# Nanobody substitutions against a SocA-like Panacea domain protein

The target was the antitoxin SocA-like Panacea domain-containing protein from Hyphomicrobiales.

Target sequence: MAYDPRTIANVVLEIAESKGVKITNLSLNKILYFMHAWYLARNQRPLIEAKIEAWDYGPVIREVYSEFKHLGANEINCRALRFDVDKLKKVLCEDNISNADLIFINDQFSRYGHMGARKLVSISHEQGGPWDVVYNRSGRINPGMEISNELIQAYFDKQTRH

Starting nanobody (VHH), numbered sequentially rather than by an antibody scheme: EVQLVESGGGLVQPGGSLRLSCAASGFISLLIMVIGWVRRAPGKGEELVAYMRPLDDITWYADSVKGRFTISADISKNTAYLQMNSLRVEDTAVYYCARLRLVPSGGLEVLYWGQGTLVTVSS

This is the structural model for those sequences.
């Protein structure tokens, strides 16, 4: 079962804090995209329950972007919240995540978490990759510029054959 | 918010043993944390006693406790432990559970402190 993107964002932020790594809204969105992409390729199911959009600076998960847009380009030092209708207030996004998935997220963080935002954007823009295909498709209307899980999985499956 | 709650302190004779517990609550899993124990003896500064990171199977001990103390964790209970054996009078201190982070300079800094639990070793 796929997780709320804000819960996975909070896990990434906890790991980053433990390792003394600074994360921005831009880098966070790219890190989440790559974690989701490799999870799809490895497990044939999504890690994150969210629409992924092709923006000028690479793939974005709107729910995560919106949570941290008030920080601009600054380091994220807070956590994502969601409204709890029973308590009538915002609470921390803290859904239960399996130990196996926490291990996966940590392994992916070791790969992508120390990259600067510029590098992450660059690799997300790879020619022929999912972002490139969606962003540069001409003559077709794609509301919200969605990068589908099927497109992501197909691309990243090829990367894992080696 | 993140909370660290220590327990297991008390009075023990030299040569005895105690087991300290640290229950973590809020949005944390010990699996992805650097968790440790810091002690403060009367009239002295803080001494980092031990720390661990469960995912990497990393443990570290201060020379003053090496071979006598063991840090461990039960991930399912989100609880860290400090097993203290062969206790000495100089181990008398308030023991704090602490969430740590690595700083770029290669050291560790405390992000969160527990309330502390008193360990008194006396004959």
């Amino acid at each position: 079962m796929a997780y709320d993107p804000r819960t996975i964002a909070n896990v990434v932020l906890e790991i980053a804090e433990s390792k003394g790594v600074k994360i921005t809204n831009l880098s966070l969105n790219k890190i989440l995209y790559f974690m989701h992409a490799w999870y799809l390729a490895r497990n044939q199911r999504p890690l994150i329950e969210a629409k992924i959009e092709a923006w000028d600076y690479g793939p974005v998960i709107r729910e995560v972007y919106s949570e941290f847009k008030h920080l601009g380009a600054n380091e994220i030092n807070c956590r994502a919240l969601r409204f709890d209708v029973d308590k009538l207030k915002k609470v921390l996004c803290e859904d239960n995540i399996s130990n196996a998935d926490l291990i996966f997220i940590n392994d992916q963080f070791s790969r992508y978490g120390h990259m600067g935002a510029r590098k992450l954007v660059s690799i997300s823009h790879e020619q022929g990759g999912p972002w490139d295909v969606v962003y540069n498709r001409s003559g077709r209307i794609n509301p919200g510029m969605e990068i589908s899980n099927e497109l992501i999985q197909a691309y990243f499956d090829k990367q894992t054959r080696h | 918010e993140v909370q660290l709650v220590e327990s297991g302190g008390g009075l023990v004779q030299p040569g005895g043993s105690l087991r300290l517990s640290c229950a973590a609550s809020g949005f944390i899993s010990l699996l992805i944390m650097v968790i440790g124990w810091v002690r403060r003896a009367p009239g002295k500064g803080e001494e980092l006693v031990a720390y661990m990171r469960p995912l990497d199977d990393i443990t570290w001990y201060a020379d003053s406790v090496k071979g006598r103390f063991t840090i461990s964790a039960d991930i399912s209970k989100n609880t860290a432990y400090l097993q203290m054996n062969s206790l000495r009078v100089e181990d008398t201190a308030v023991y704090y559970c602490a969430r740590l982070r690595l700083v770029p300079s290669g050291g560790l800094e405390v992000l969160y402190w527990g309330q502390g639990t008193l360990v008194t070793v006396s004959s």

All structures and binding outcomes described here were computed, not measured.

## 1. L102Q

With L102Q, predicted affinity held. The binder's Leu102, in CDR3, formed a backbone-to-backbone hydrogen bond with the target's Ser18, and Gln102 kept it. Such a bond uses no side-chain atoms, which probably explains why a polar residue could replace a hydrophobic one. The starting nanobody remained the parent sequence, the best so far and the basis for the next design.

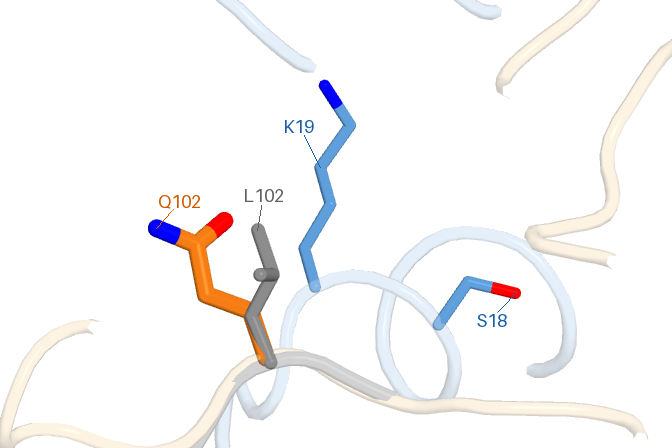
L102Q is shown with the old side chain in gray, the new one in orange and the target's Ser18 and Lys19 in blue. The close-ups each come from a single predicted structure, whose polar contacts are dashed; the text follows the consensus of the predictions, so the two can differ.

## 2. L100Y

Swapping in L100Y was predicted to leave the nanobody an about equally good binder. Leu100 in CDR3 only grazed the target's Ser18, and the larger tyrosine did no more, so the aromatic ring apparently found no extra surface to use. The binder's neighboring Arg99 lost its hydrogen bond to Ser18 at no evident cost. The substitution was not kept.

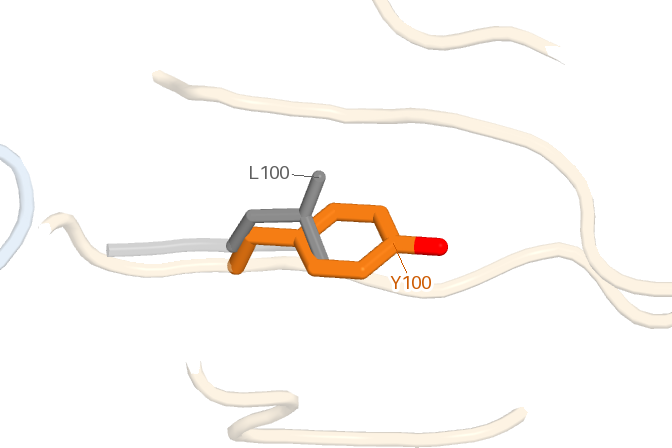
L100Y is shown in close-up, with no target residue near enough to be drawn.

## 3. L55E and R101N

The design carrying L55E and R101N was modelled as binding far less tightly than the parent sequence. Leu55 in CDR2 had packed against the target's Ile103 and Asn106, and Arg101 in CDR3 against its Glu17. The variant could not be placed reliably on the target, so its contacts were unknown.

A carboxylate beside the hydrophobic Ile103 could be costly, and asparagine may be too short to replace arginine's packing. Either substitution or both could have been responsible, and both were dropped.

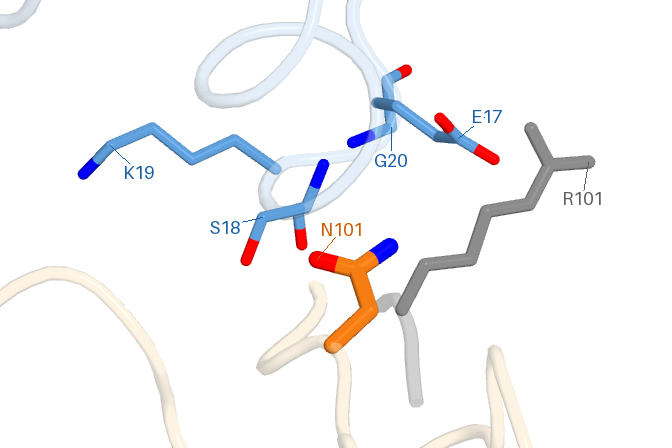
R101N is shown beside the target's Glu17, Ser18, Lys19 and Gly20.

## 4. R53Q and R101M

After R53Q and R101M, computed affinity stayed about level. Arg53 in CDR2 had put a positive charge near the target's Lys19, whereas Gln53 made no lasting contact. In CDR3, Met101 rested on the target's Gly20 instead of Glu17. Elsewhere, the binder's Phe27 lost its packing against the target's Glu14, and the binder's Ile32 lost its backbone hydrogen bond to Ser18.

Relief of charge repulsion may have offset those losses. The result also suggested that position 101 could do without a charge, at least in this pairing. The parent sequence was unchanged.

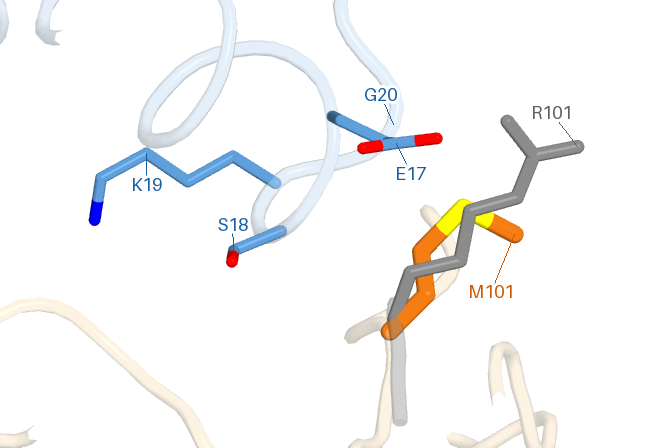
R101M is shown with target residues Glu17 through Gly20.

## 5. D57N

Introducing D57N left predicted binding about as strong as before. Neither Asp57 in CDR2 nor its neutral counterpart, asparagine, held a steady contact with the target, so this charge appeared to contribute little to the interface. The substitution was not carried forward.

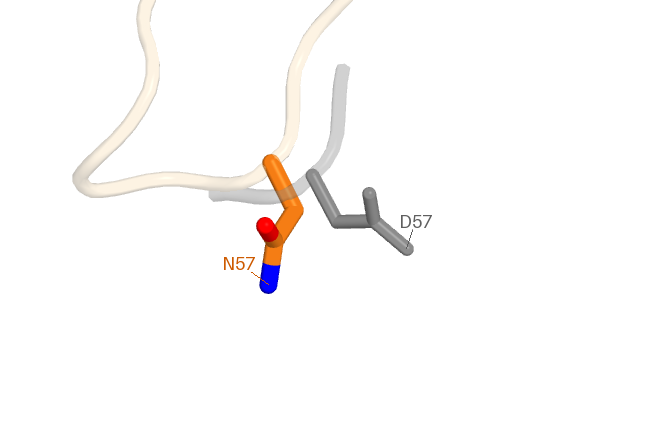
D57N is shown with no target residue within drawing distance.

## 6. L31F and R99L

Taken together, L31F and R99L gave a design expected to bind less tightly than the parent sequence. Leu31 in CDR1 had lain against the target's Asn99. The binder's Arg99, in CDR3, had formed salt bridges with the target's Glu14 and Glu17, plus hydrogen bonds to the Glu14 backbone and to Ser18.

No dependable pose emerged for the variant. A leucine side chain cannot supply any of those polar interactions, which offered a plausible explanation, but the bulkier Phe31 could also have contributed. Neither was retained.

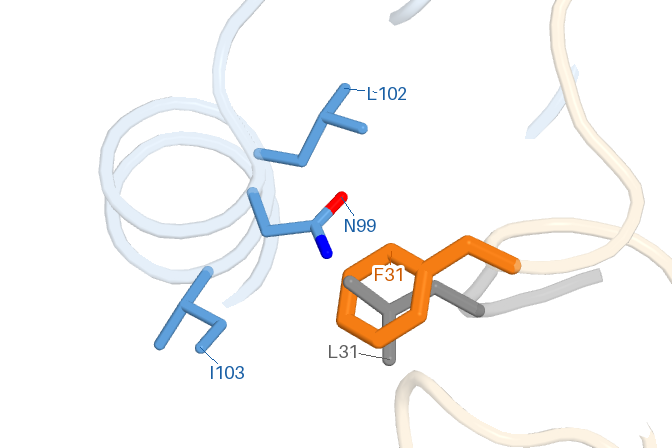
L31F is shown with the target's Asn99, Leu102 and Ile103.

## 7. R99H and R101N

As a result of R99H and R101N, predicted affinity fell sharply. Both CDR3 arginines had engaged the target's Glu17, Arg99 by a salt bridge and Arg101 by packing, and the new complex was too uncertain to show what replaced them.

Histidine is shorter than arginine and mostly uncharged at neutral pH, and asparagine is short and neutral. The loop probably lost both reach and charge opposite an acidic stretch of helix, though the two substitutions could not be judged separately. The parent sequence stood.

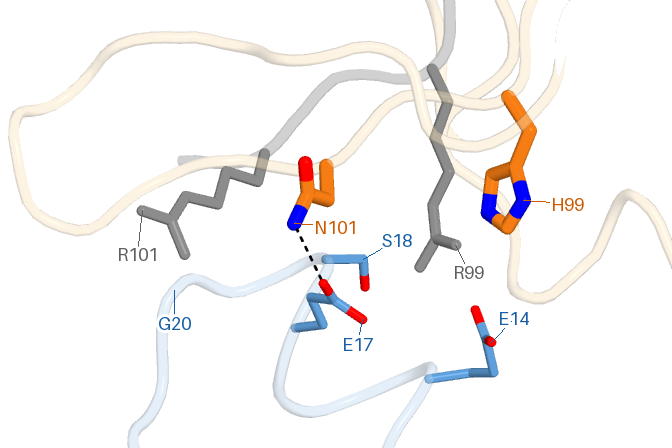
R99H and R101N are shown with the target's Glu14, Glu17, Ser18 and Gly20.

## 8. R101Y

Swapping in R101Y made the nanobody a far weaker binder in the prediction. Arg101 had packed against the target's Glu17, while the tyrosine variant had no well-defined binding position.

Here the effect belonged to a single CDR3 residue. Loss of charge seemed an incomplete explanation, since neutral methionine had been tolerated alongside R53Q. More likely, the site accommodated a long, flexible chain better than a broad, rigid ring. The substitution was discarded.

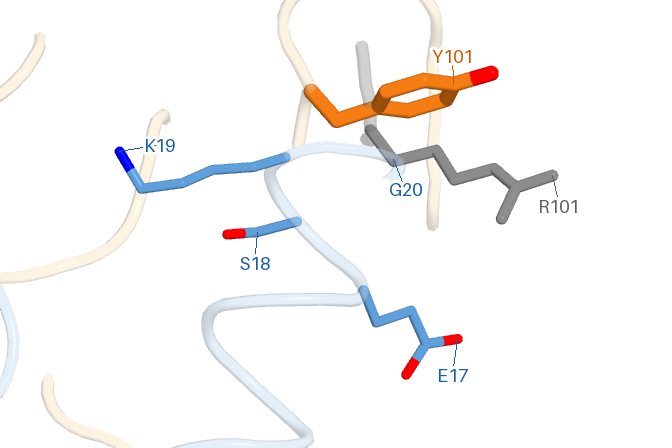
R101Y is shown next to the target's Glu17, Ser18, Lys19 and Gly20.

## 9. L31H

Taken alone, L31H gave a variant expected to bind less tightly than the parent sequence. Leu31 in CDR1 had leaned on the target's Asn99, but contacts for His31 could not be assigned with confidence. An aliphatic side chain may fit this helical surface better than a ring, a reading also consistent with the design containing L31F. Leucine stayed.

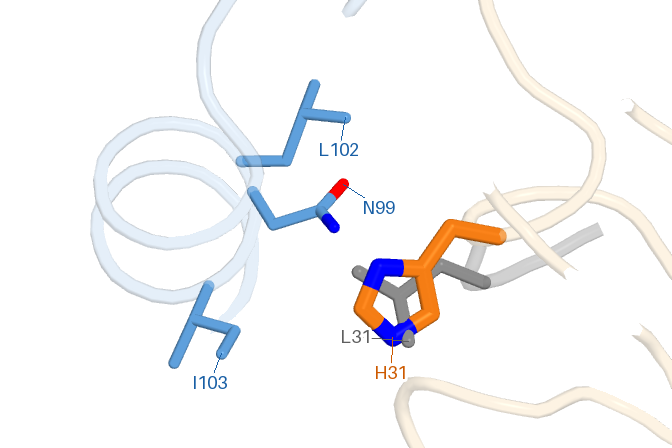
L31H is shown near target residues Asn99, Leu102 and Ile103.

## 10. R53K

With R53K, modelled affinity was essentially unchanged. Lysine kept the positive charge in CDR2 but made no persistent target contact, so the close approach to the target's Lys19 disappeared. As in the design containing R53Q, the binder's Phe27 stopped packing against Glu14 and its Ile32 lost the backbone hydrogen bond to Ser18. Gains and losses may again have cancelled, and the parent sequence kept Arg53.

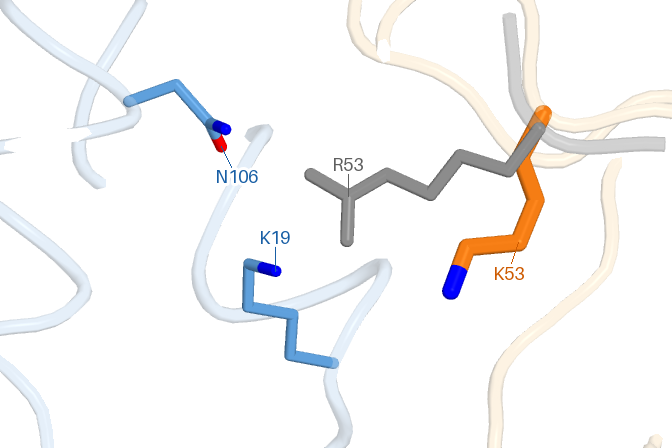
R53K is shown with the target's Lys19 and Asn106.

## 11. L55V

Introducing L55V was predicted to make the nanobody a far stronger binder. Val55 in CDR2 packed against the same target residues as leucine had, Ile103 and Asn106. The differences lay elsewhere: the binder's Asp56 gained a hydrogen bond to Asn106, while its Ile32 lost the backbone hydrogen bond to Ser18.

Valine is hydrophobic like leucine but shorter, so it may have let the loop settle closer to the helix and brought Asp56 into range. This design became the parent sequence.

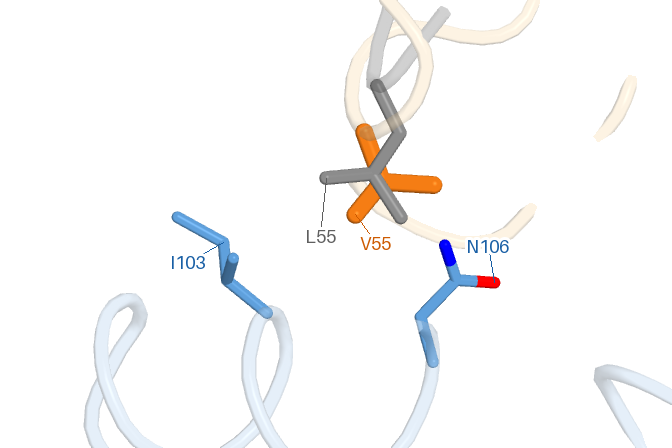
L55V is shown against the target's Ile103 and Asn106.

## 12. F27K and I32Q

The design combining F27K and I32Q was computed to bind far less tightly than the new parent sequence. In that parent's CDR1, Phe27 only brushed the target's Glu14 and Glu94, while Ile32 sat against its Val11 and Ile15. The variant yielded no trustworthy pose.

Setting a polar amide against two hydrophobic residues was a likely penalty, though a cost from F27K could not be excluded. Any attraction between Lys27 and the target's glutamates was evidently not enough. Both substitutions were left behind.

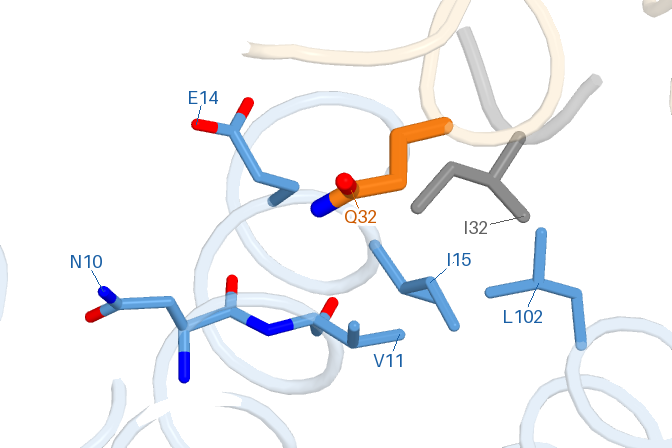
I32Q is shown with the variant laid onto the parent sequence's pose, near the target's Asn10, Val11, Glu14, Ile15 and Leu102.

## 13. M33V

As a result of M33V, predicted affinity increased. Met33 in CDR1 had made only glancing contact with the target's Ser18, and Val33 lightly touched both Glu14 and Ser18. So small a difference did not explain the gain. A compact, beta-branched residue might have steadied the loop, but that remained conjecture. M33V joined L55V in the parent sequence.

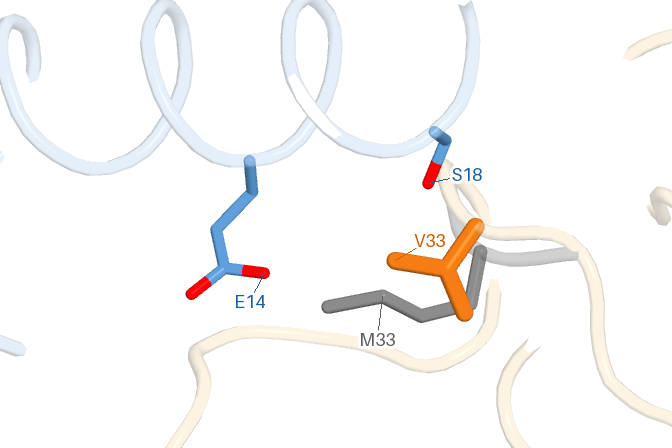
M33V is shown with the target's Glu14 and Ser18.

## 14. R53L and L100M

Swapping in R53L and L100M produced a stronger predicted binder. In the parent sequence, Arg53 in CDR2 hydrogen-bonded to the target's Asn106 but also lay near the like charge of Lys19. Leu53 had neither interaction and merely skimmed Lys19. In CDR3, Met100 touched the target's Ser18 as faintly as leucine had.

Elsewhere in the binder, Ile28 gained packing and a backbone hydrogen bond with the target's Glu14, Ile32 recovered its backbone hydrogen bond to Ser18, and Arg99 lost its salt bridge to Glu14. Removing the repulsion may have helped here because CDR1 gained contacts, whereas it had lost some in the Gln53 and Lys53 designs. Those had a different parent, however, and neither R53L nor L100M was tested alone. Both were carried forward.

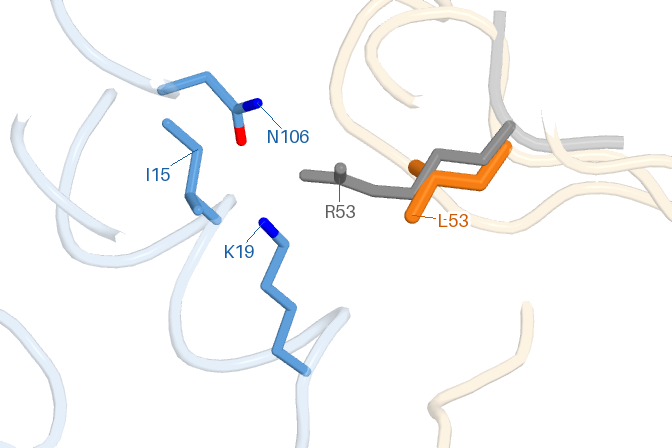
R53L is shown with the target's Ile15, Lys19 and Asn106.

## 15. V33I

On its own, V33I gave a design expected to bind about as tightly as the parent sequence. Ile33 in CDR1 made the same marginal contacts with the target's Glu14 and Ser18 as valine. Both residues are beta-branched, and the extra carbon seemed neither to help nor to interfere. Val33 was retained.

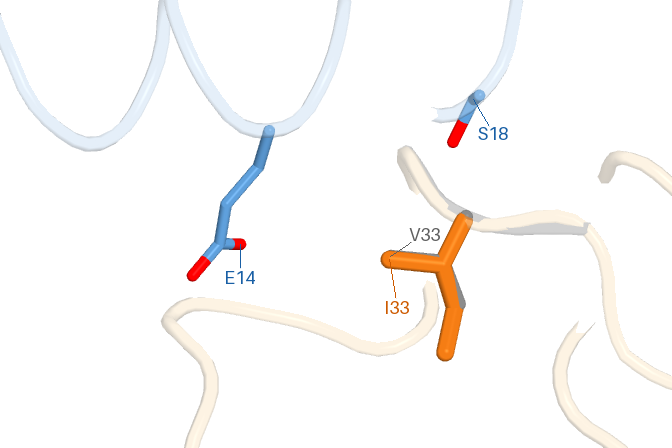
V33I is shown beside target residues Glu14 and Ser18.

## The final design and what the predictions favored

The best design overall was design 14, carrying M33V, R53L, L55V and L100M. Its interface was modelled with confidence, and it was predicted to bind far more tightly than the starting nanobody.

Final sequence: EVQLVESGGGLVQPGGSLRLSCAASGFISLLIVVIGWVRRAPGKGEELVAYMLPVDDITWYADSVKGRFTISADISKNTAYLQMNSLRVEDTAVYYCARMRLVPSGGLEVLYWGQGTLVTVSS

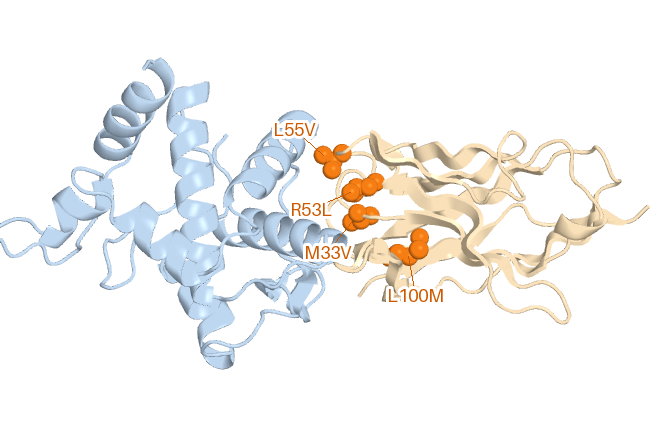
The whole final complex is shown with the target in pale blue, the binder in pale orange and side chains that differ from the start as orange spheres.

Against this largely helical site, the predictions favored aliphatic side chains in CDR1 and CDR2. The binder's Ile28 covered the target's Asn10, Val11 and Glu14, its Leu31 met Asn99 and Leu102, its Ile32 met Val11 and Ile15, and its Val34 met Ser18. A small hydrophobic residue suited binder position 55, opposite Ile103 and Asn106, and valine or isoleucine suited position 33.

The favored charges complemented the target's. The binder's Asp56 formed a salt bridge with Lys19 and a hydrogen bond to Asn106, with position 53 left neutral. The binder's Arg99 paired with Glu17, despite lying near the target's Arg79. In the rest of CDR3, Arg101 packed against Ser18 and appeared to need length and flexibility, Leu111 rested on Glu17, and Leu102 held Ser18 through its backbone. Binder positions 57, 100 and 102 tolerated the substitutions tried.

The predictions argued most directly against tyrosine at binder position 101 and histidine at 31. On the weaker evidence of paired substitutions, they also argued against replacing Arg99, shortening residue 101, or putting polar or charged side chains at positions 32 and 55, where the target offered hydrophobic surface.